The target was the protein with UniProt accession Q8C9A2.

Target sequence: PPEETLSLWKGEQARLKARVVDRDTEAWQRDPSFSGLQKVGGVDVSFVKGDSVRACASLVVLSYPELKVVYEDSRMVGLKAPYVSGFLAFREVPFLVELVQRLQEKEPDLMPQVVLVDGNGVLHQRGFGVACHLGVLTELPCIGVAKKLLQVDGLENNALHKEKIVLLQAGGDTFPLIGSSGTVLGMALRSHDHSTKPLYVSVGHRISLEVAVRLTHHCCRFRIPEPIRQADIRSREYI

Starting nanobody, numbered sequentially along the chain: QVQLQESGGGLVQAGGSLRLSCTTSGFTFSSYAFSWFRQAPGEEREFVGEINSSGDEIRYADSVKGRFTISRDNAKNTFYLQMNSLKTEDTAVYYCARYSVTYSGWGYDNYQDPWGQGTQVTVSS

The predicted pose of the binder on its target:
């Protein structure tokens, strides 16, 4: 895209970033057992192999703590914006917002109280990843859960990082992702006893990092949290 | 018992230098990465830098890059912070920590052994 478009996108990210709330805002978040949490959402956008335009966007809602799917909505979508590193959310978020809007119209009682997003929140080149973007536009609590370390602010997937991963011995173990700026950008999480590859959890919106990490861990029957896993399964069925 | 003890702090004029030491016992020193942290009065504890087990990967906070150097001596079970070109902003209690992870954790405090007493560095103008 033109340099003017990238400049506008950077400005939009900065404007929306001011709306991010990185603290707990819901009563269930303050309860040690998450009492009051009944519905957890997951979203995914999966691309048709070899096709830069067609994708499937999915939203699922799971019961908590049972982690059973109670709502699903999957739609084939046509991507209109080009892929640009650091601006991926502009391609995907409009369709995810639409899925949330459709849920509000069709089954408002099933609206999730928090959404786990495959991607980063504040752990991002400009502190405003896809989980932040979706959270601000929907005003839902959102958690970013990434499968690979985004190498920003001095974070590198080097020997030091891998040594820290080895120290994660059991499901639930974490270490902080401390940037060279001194900011804690997220946590590396060993999500399951039998998974040696961590997840990288960061705040999206309306949640503390502590709660985000604890909930993500509680949602993991496998390495990938069940809400994200179920959304991905649905998307892949359409492709 | 795992023990880490900081030493080498003191009063120094701005522009001066100090070398801090972290001596350790109760574990295999060469198997661990280590970090330096600092805490000024009324402030939260701040990351200063870290070094991996072999000593060949070192990372620094932006506020200290180019002025501080981290090193380790596996034969002496000791981890060092060389502080040059000191500023009044460097005034703090300095703590060393090894990377140790347990389930209860997030934040700085949850992946480390109990904090030691630290060593006071005071930089005067």
């Amino acid at each position: 895209p033109p340099e003017e478009t990238l400049s506008l996108w950077k400005g939009e990210q900065a404007r929306l970033k001011a709306r991010v709330v990185d603290r707990d805002t819901e009563a269930w978040q303050r309860d040690p057992s998450f009492s009051g949490l009944q519905k957890v959402g997951g979203v995914d956008v999966s691309f048709v192999k070899g096709d830069s335009v067609r994708a499937c966007a999915s939203l699922v809602v799971l019961s908590y703590p049972e982690l059973k799917v109670v709502y699903e909505d999957s739609r084939m979508v046509g991507l209109k914006a080009p892929y640009v590193s650091g601006f991926l959310a502009f391609r995907e978020v409009p369709f995810l917002v639409e899925l949330v809007q459709r849920l509000q119209e069709k089954e408002p009682d099933l609206m999730p109280q928090v959404v786990l997003v495959d991607g980063n929140g504040v752990l991002h080149q400009r502190g405003f990843g896809v989980a932040c973007h979706l959270g601000v536009l929907t005003e839902l609590p959102c958690i970013g859960v990434a499968k690979k370390l985004l190498q920003v602010d001095g974070l590198e997937n080097n020997a030091l990082h891998k040594e820290k991963i080895v120290l994660l011995q059991a499901g639930g173990d974490t270490f902080p992702l401390i940037g060279s700026s001194g900011t804690v950008l997220g946590m590396a999480l060993r999500s399951h006893d039998h998974s040696t590859k961590p997840l990288y959890v960061s705040v999206g919106h309306r949640i503390s990092l502590e709660v985000a990490v604890r909930l993500t861990h509680h949602c993991c029957r496998f390495r990938i949290p069940e809400p994200i896993r179920q959304a991905d399964i649905r998307s892949r069925e359409y492709i | 018992q795992v023990q880490l003890q900081e030493s080498g702090g003191g009063l120094v004029q701005a522009g001066g230098s100090l070398r801090l030491s972290c001596t350790t016992s109760g574990f295999t020193f060469s198997s661990y990465a280590f970090s330096w942290f600092r805490q000024a009065p009324g402030e939260e504890r701040e990351f200063v830098g870290e070094i991996n087990s072999s000593g060949d990967e070192i990372r620094y906070a932006d506020s200290v890059k180019g002025r501080f150097t981290i090193s380790r001596d596996n034969a002496k079970n000791t981890f060092y912070l060389q502080m040059n070109s000191l500023k009044t902003e460097d005034t703090a209690v300095y703590y060393c920590a090894r990377y140790s992870v347990t389930y209860s954790g997030w934040g700085y405090d949850n992946y480390q052994d109990p904090w030691g007493q630290g060593t006071q560095v005071t930089v005067s103008s």

Every structure and effect described here came from computational prediction, and nothing was measured in a lab.

## Variant 1: Tyr99Lys + Gly105Ser

A quick pass on Tyr99Lys + Gly105Ser predicted far weaker binding than for the starting design. In the binder's CDR3 loop, Tyr99 had rested against the target's Lys164 and Leu167, and the backbone of Gly105 had hydrogen-bonded to target Thr174. The variant could not be placed reliably, so its new contacts were unknown.

A lysine beside Lys164 may have been repelled, or serine may have disturbed a backbone shape that suited glycine, but the two effects could not be separated. The starting design remained the running best.

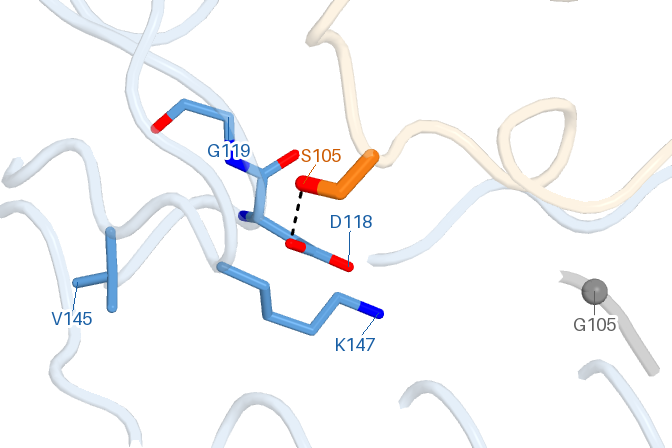
Gly105Ser, with the old binder laid onto the new pose, showing the old side chain in gray, the new one in orange and target Asp118, Gly119, Val145 and Lys147 in blue. In every panel, a dashed line is a polar contact in that particular model; the text follows the consensus of the predictions, so the two can differ.

## Variant 2: Ser54Gly + Trp106Thr

Ser54Gly + Trp106Thr was expected to leave the complex about as stable as before. Position 54 in CDR2 only grazed target Glu163 with either residue. In CDR3, Trp106 had lain against target Met187 and Glu210, whereas the smaller threonine found no lasting partner. Binder Tyr103 picked up contacts with target Thr174 and Glu210, which may have offset the loss. Neither change was kept.

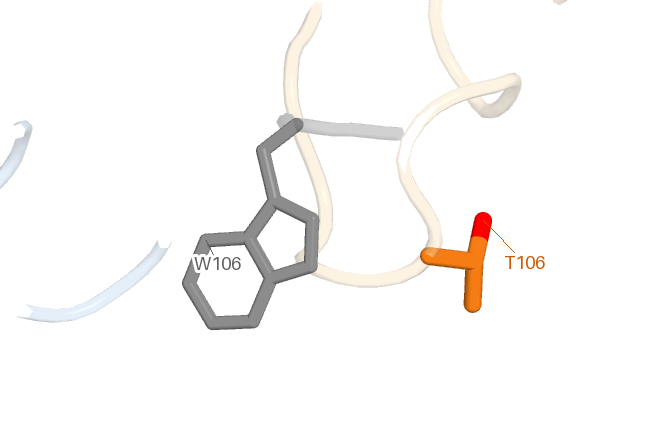
Trp106Thr, with the old binder laid onto the new pose and no target residue close enough to draw.

## Variant 3: Tyr99Trp + Tyr111Lys

Tyr99Trp + Tyr111Lys, when placed in the running best, shifted predicted binding strongly for the better. Trp99 kept the contacts with target Lys164 and Leu167 and also reached Leu160. Position 111, also in CDR3, had no steady contact before or after.

The larger ring plausibly covered more of the nonpolar surface on this target helix, although neither change was tested alone. The gain came despite lost hydrogen bonds from binder Asn52, Glu57 and Tyr108. Both changes were carried forward.

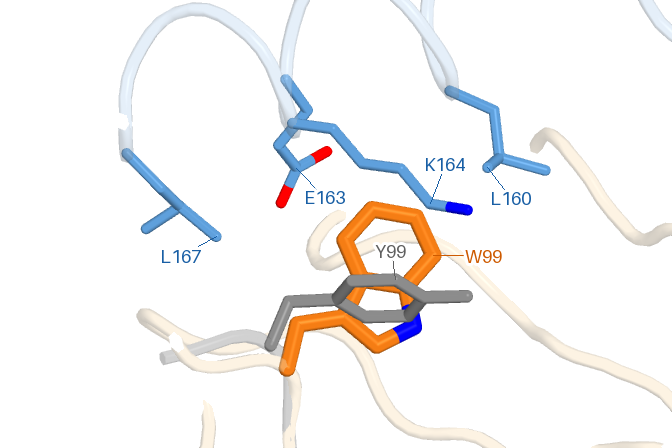
Tyr99Trp with target Leu160, Glu163, Lys164 and Leu167.

## Variant 4: Lys111Phe

In the prediction, Lys111Phe seemed binding-neutral. Unlike the lysine, Phe111 reached target Ile178. Binder Tyr32 also met target Leu167, and binder Asn52 regained its hydrogen bond to target Glu163. These added contacts did not translate into a better design, and Lys111 stayed.

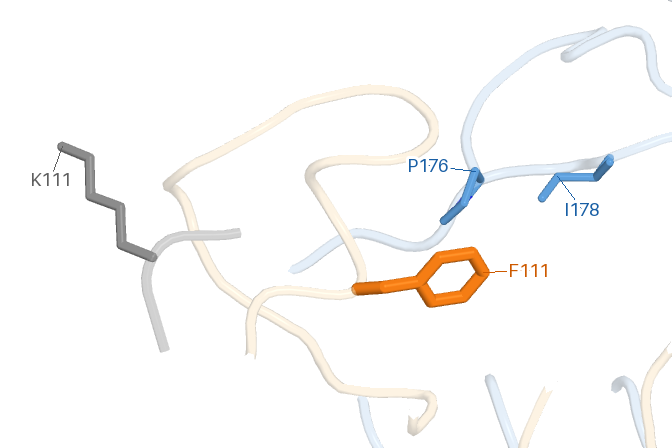
Lys111Phe with target Pro176 and Ile178, the old binder laid onto the new pose.

## Variant 5: Lys111Met

Lys111Met was expected to weaken the complex. Neither side chain held a steady target contact, and the differences lay elsewhere. Binder Val101 traded target Leu167 and Asp173 for Gln169, and binder Tyr103 left target Gly172, while binder Glu57 and Trp99 gained contacts. A less favorable seating of CDR3 was one possible cause. The change was dropped.

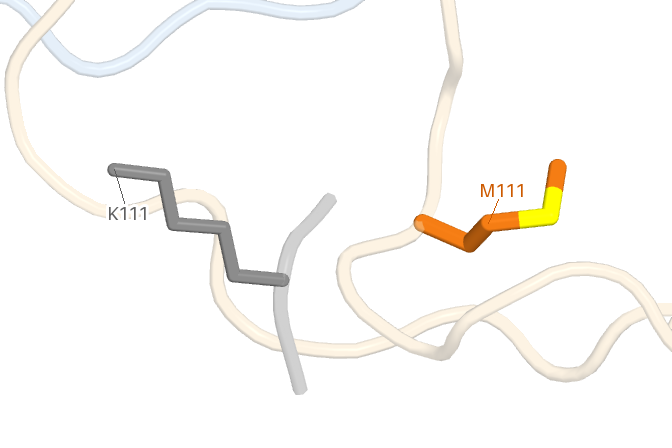
Lys111Met, with the old binder laid onto the new pose and no target residue near enough to show.

## Variant 6: Val101Arg

Placed in the running best, Val101Arg left computed binding about where it was. This CDR3 valine had touched target Leu167 and Asp173. Arginine gave up Leu167 but formed a salt bridge with Asp173, and the pose shifted, with new hydrogen bonds from binder Glu57, Thr102 and Ser104. Polar groups must shed water to pair up, which may explain why they brought no net gain. Val101 was retained.

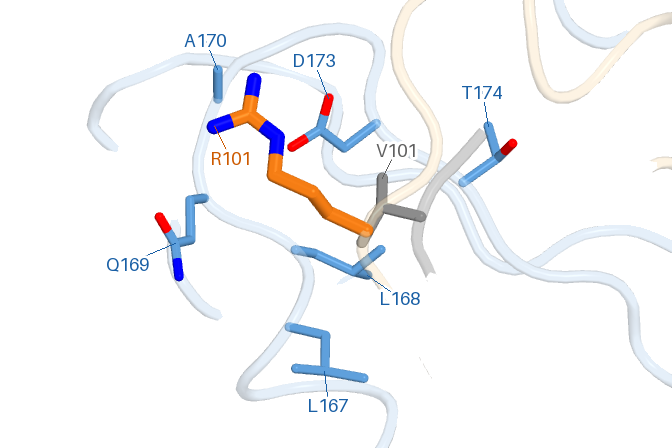
Val101Arg with target Leu167, Leu168, Gln169, Ala170, Asp173 and Thr174.

## Variant 7: Lys111Trp

A quick pass on Lys111Trp suggested that it helped predicted binding. Like the lysine, Trp111 had no stable target partner in this model, and the only new contact was a hydrogen bond from binder Asn110 to target Thr174. The bulky ring may have helped shape CDR3, but the contacts did not explain why it outdid phenylalanine. Trp111 joined the running best.

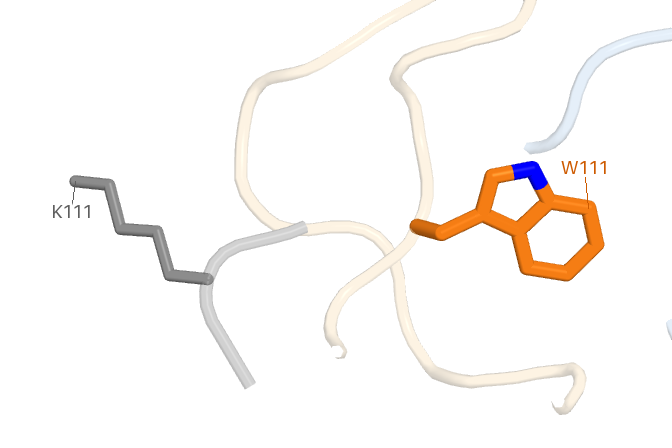
Lys111Trp, with the old binder laid onto the new pose and no target residue within drawing range.

## Variant 8: Glu57Thr + Tyr103Ser

Glu57Thr + Tyr103Ser was expected to leave the strength of the complex essentially unchanged. In the running best, Glu57 of CDR2 lay against target Asn158 and Leu160, with a hydrogen bond to Asn158 that had come and gone between models. Threonine touched both residues without that bond. Position 103 in CDR3 had no lasting contact either way, while binder Trp106 gained target Val213. The pair was set aside.

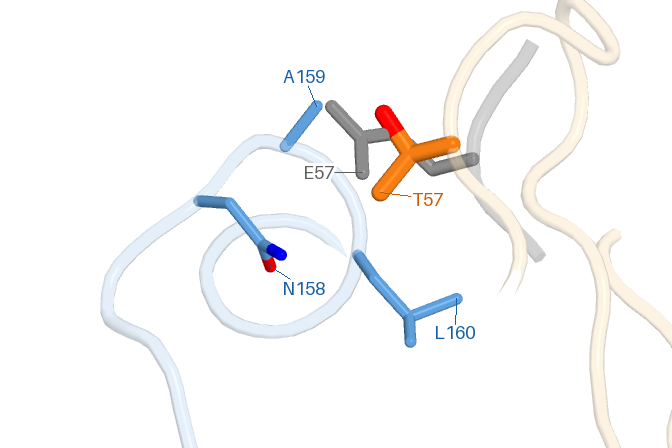
Glu57Thr with target Asn158, Ala159 and Leu160.

## Variant 9: Glu57Ser + Tyr103Asn

Glu57Ser + Tyr103Asn, introduced into the running best, shifted modelled binding favorably. Ser57 let go of target Asn158 and kept only Leu160, while Asn103 brushed target Asp173, where tyrosine had made no steady contact.

The previous variant had also removed the glutamate's charge and the tyrosine's ring, so the particular replacements apparently mattered. These sparse contacts did not reveal which one helped, or why. Both were carried forward.

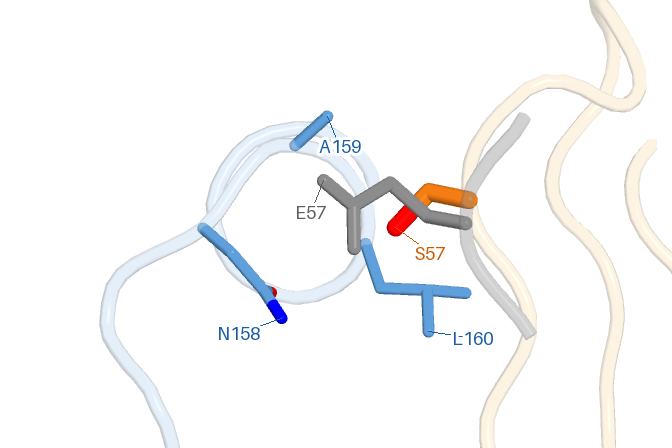
Glu57Ser with target Asn158, Ala159 and Leu160.

## Variant 10: Tyr108Val

Tyr108Val seemed neutral for predicted binding. The CDR3 tyrosine had leaned on target Ile178 and Val184, whereas the shorter valine only skimmed Pro176 and Ile178. The backbone of binder Tyr60 gained a hydrogen bond to target Ser180, and binder Trp106 lost target Leu209. The ring at 108 appeared dispensable, but replacing it offered no advantage, so Tyr108 stayed.

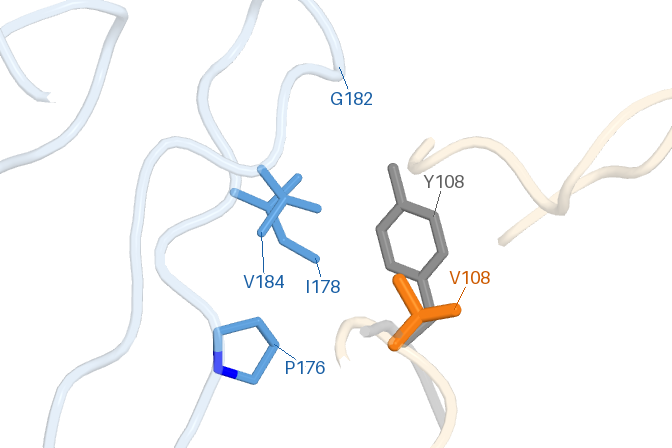
Tyr108Val with target Pro176, Ile178, Gly182 and Val184.

## Variant 11: Glu50Trp

Glu50Trp was expected to weaken the complex severely. In CDR2, Glu50 had sat against target Leu160 and formed a salt bridge with Lys164. With tryptophan, the binder adopted a different pose in which Trp50 met target Gln101 and Glu105. Losing the charge pair, adding a ring too large for the space, or both probably made the original pose unfavorable. Glu50 was kept.

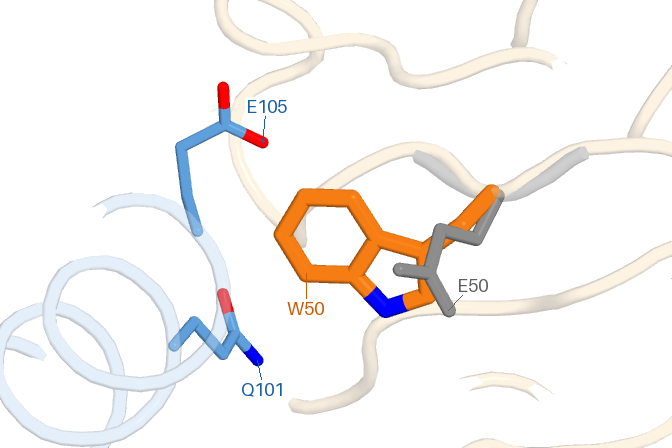
Glu50Trp with target Gln101 and Glu105, the old binder laid onto the new pose.

## Variant 12: Gln112Phe

Gln112Phe, when added to the running best, improved predicted binding. The CDR3 glutamine had lacked a steady partner, but phenylalanine settled against target Ile178, a nonpolar strand residue well suited to an aromatic ring. Binder Thr102 and Asn103 also formed backbone-to-backbone hydrogen bonds with target Leu167 and Thr174, respectively.

In exchange, binder Tyr108 left Ile178, and binder Val101 and Asn110 lost their contacts with target Asp173 and Thr174. The benefit could have come from the new nonpolar contact, the resettled loop or both. Phe112 was carried forward.

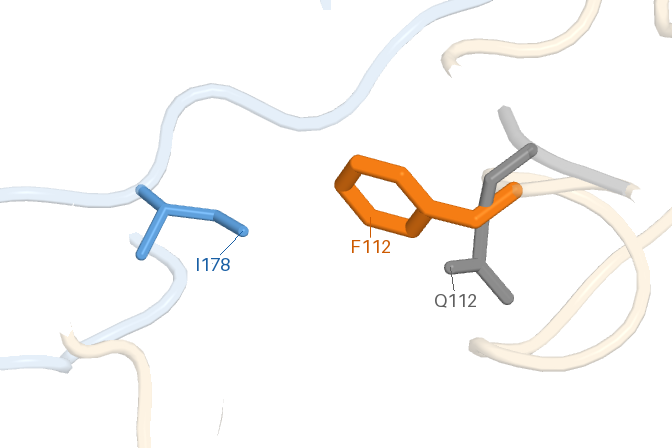
Gln112Phe with target Ile178.

## Variant 13: Trp99Phe

A quick pass on Trp99Phe predicted little difference in binding. Phenylalanine held on to target Lys164 and Leu167, gave up Leu160 and Glu163, and reached Phe175. Among other adjustments, binder Arg59 moved away from the like charge of target Lys164, while binder Thr102 lost its backbone bond to Leu167. In this setting a smaller aromatic ring seemed sufficient, so reaching Leu160 from here was not essential. Trp99 remained.

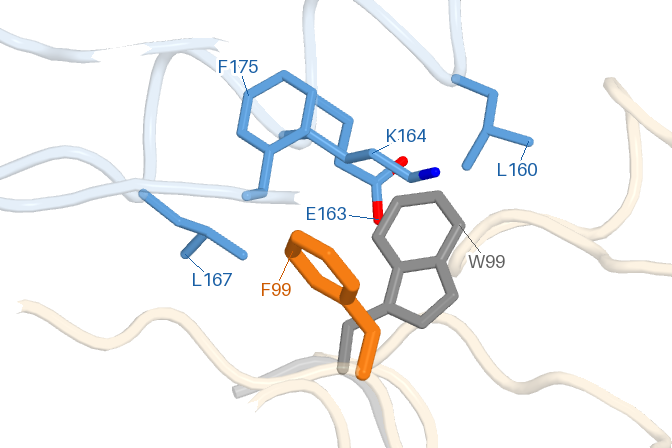
Trp99Phe with target Leu160, Glu163, Lys164, Leu167 and Phe175.

## Variant 14: Ser53His + Asn103Ser

Ser53His + Asn103Ser was expected to leave the complex about as strong as it was. In CDR2, His53 preserved the serine's hydrogen bonds to target Glu163 and added packing against it. Ser103 kept the backbone bond to target Thr174, as suits an interaction that uses no side-chain atoms. Binder Trp106 gained target Val213, while binder Phe112 lost target Ile178. Neither change was adopted.

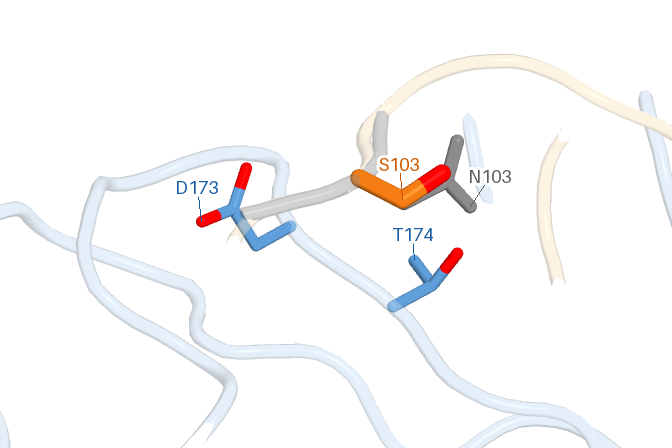
Asn103Ser with target Asp173 and Thr174.

## The resulting design

The best design overall carried Glu57Ser + Tyr99Trp + Tyr103Asn + Tyr111Trp + Gln112Phe. It was predicted to bind far better than the starting nanobody, with a confidently modelled interface.

Final sequence: QVQLQESGGGLVQAGGSLRLSCTTSGFTFSSYAFSWFRQAPGEEREFVGEINSSGDSIRYADSVKGRFTISRDNAKNTFYLQMNSLKTEDTAVYYCARWSVTNSGWGYDNWFDPWGQGTQVTVSS

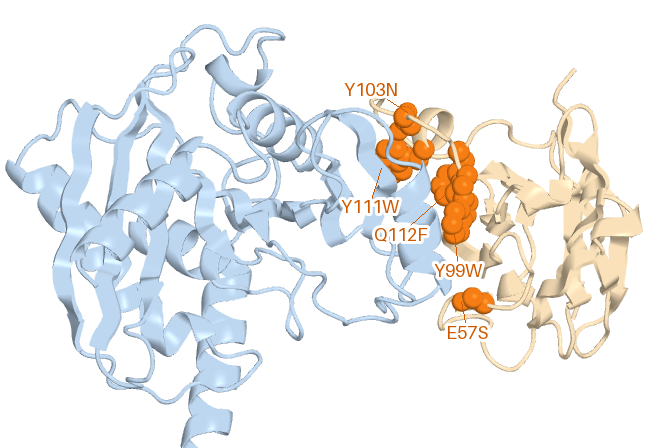
The whole final complex, with the target in pale blue, the binder in pale orange and the side chains that differ from the start as orange spheres.

Along the target helix from Leu160 to Leu167, the predictions favored a binder with glutamate at 50, paired with target Lys164, and an aromatic ring at 99, where tryptophan and phenylalanine performed alike. Either serine or histidine at binder position 53 supplied hydrogen bonds to target Glu163.

On the target's strands, they favored aromatic cover. Binder Phe112 joined framework Phe37 and Phe47 around target Ile178. Tryptophan was the preferred residue at 111, and in the final model it lay against target Pro176 and Met187. Binder Ser57 and Asn103 were favored as a pair, and backbone bonds from 102 and 103 tied CDR3 to the target. The rings at binder positions 106 and 108 appeared more replaceable.

The predictions disfavored tryptophan in place of Glu50, methionine at 111, and lysine at 99 combined with serine at 105. They also gave no reason to pursue extra contacts for their own sake, since neither a salt bridge from Arg101 nor added packing from Phe111 improved computed binding.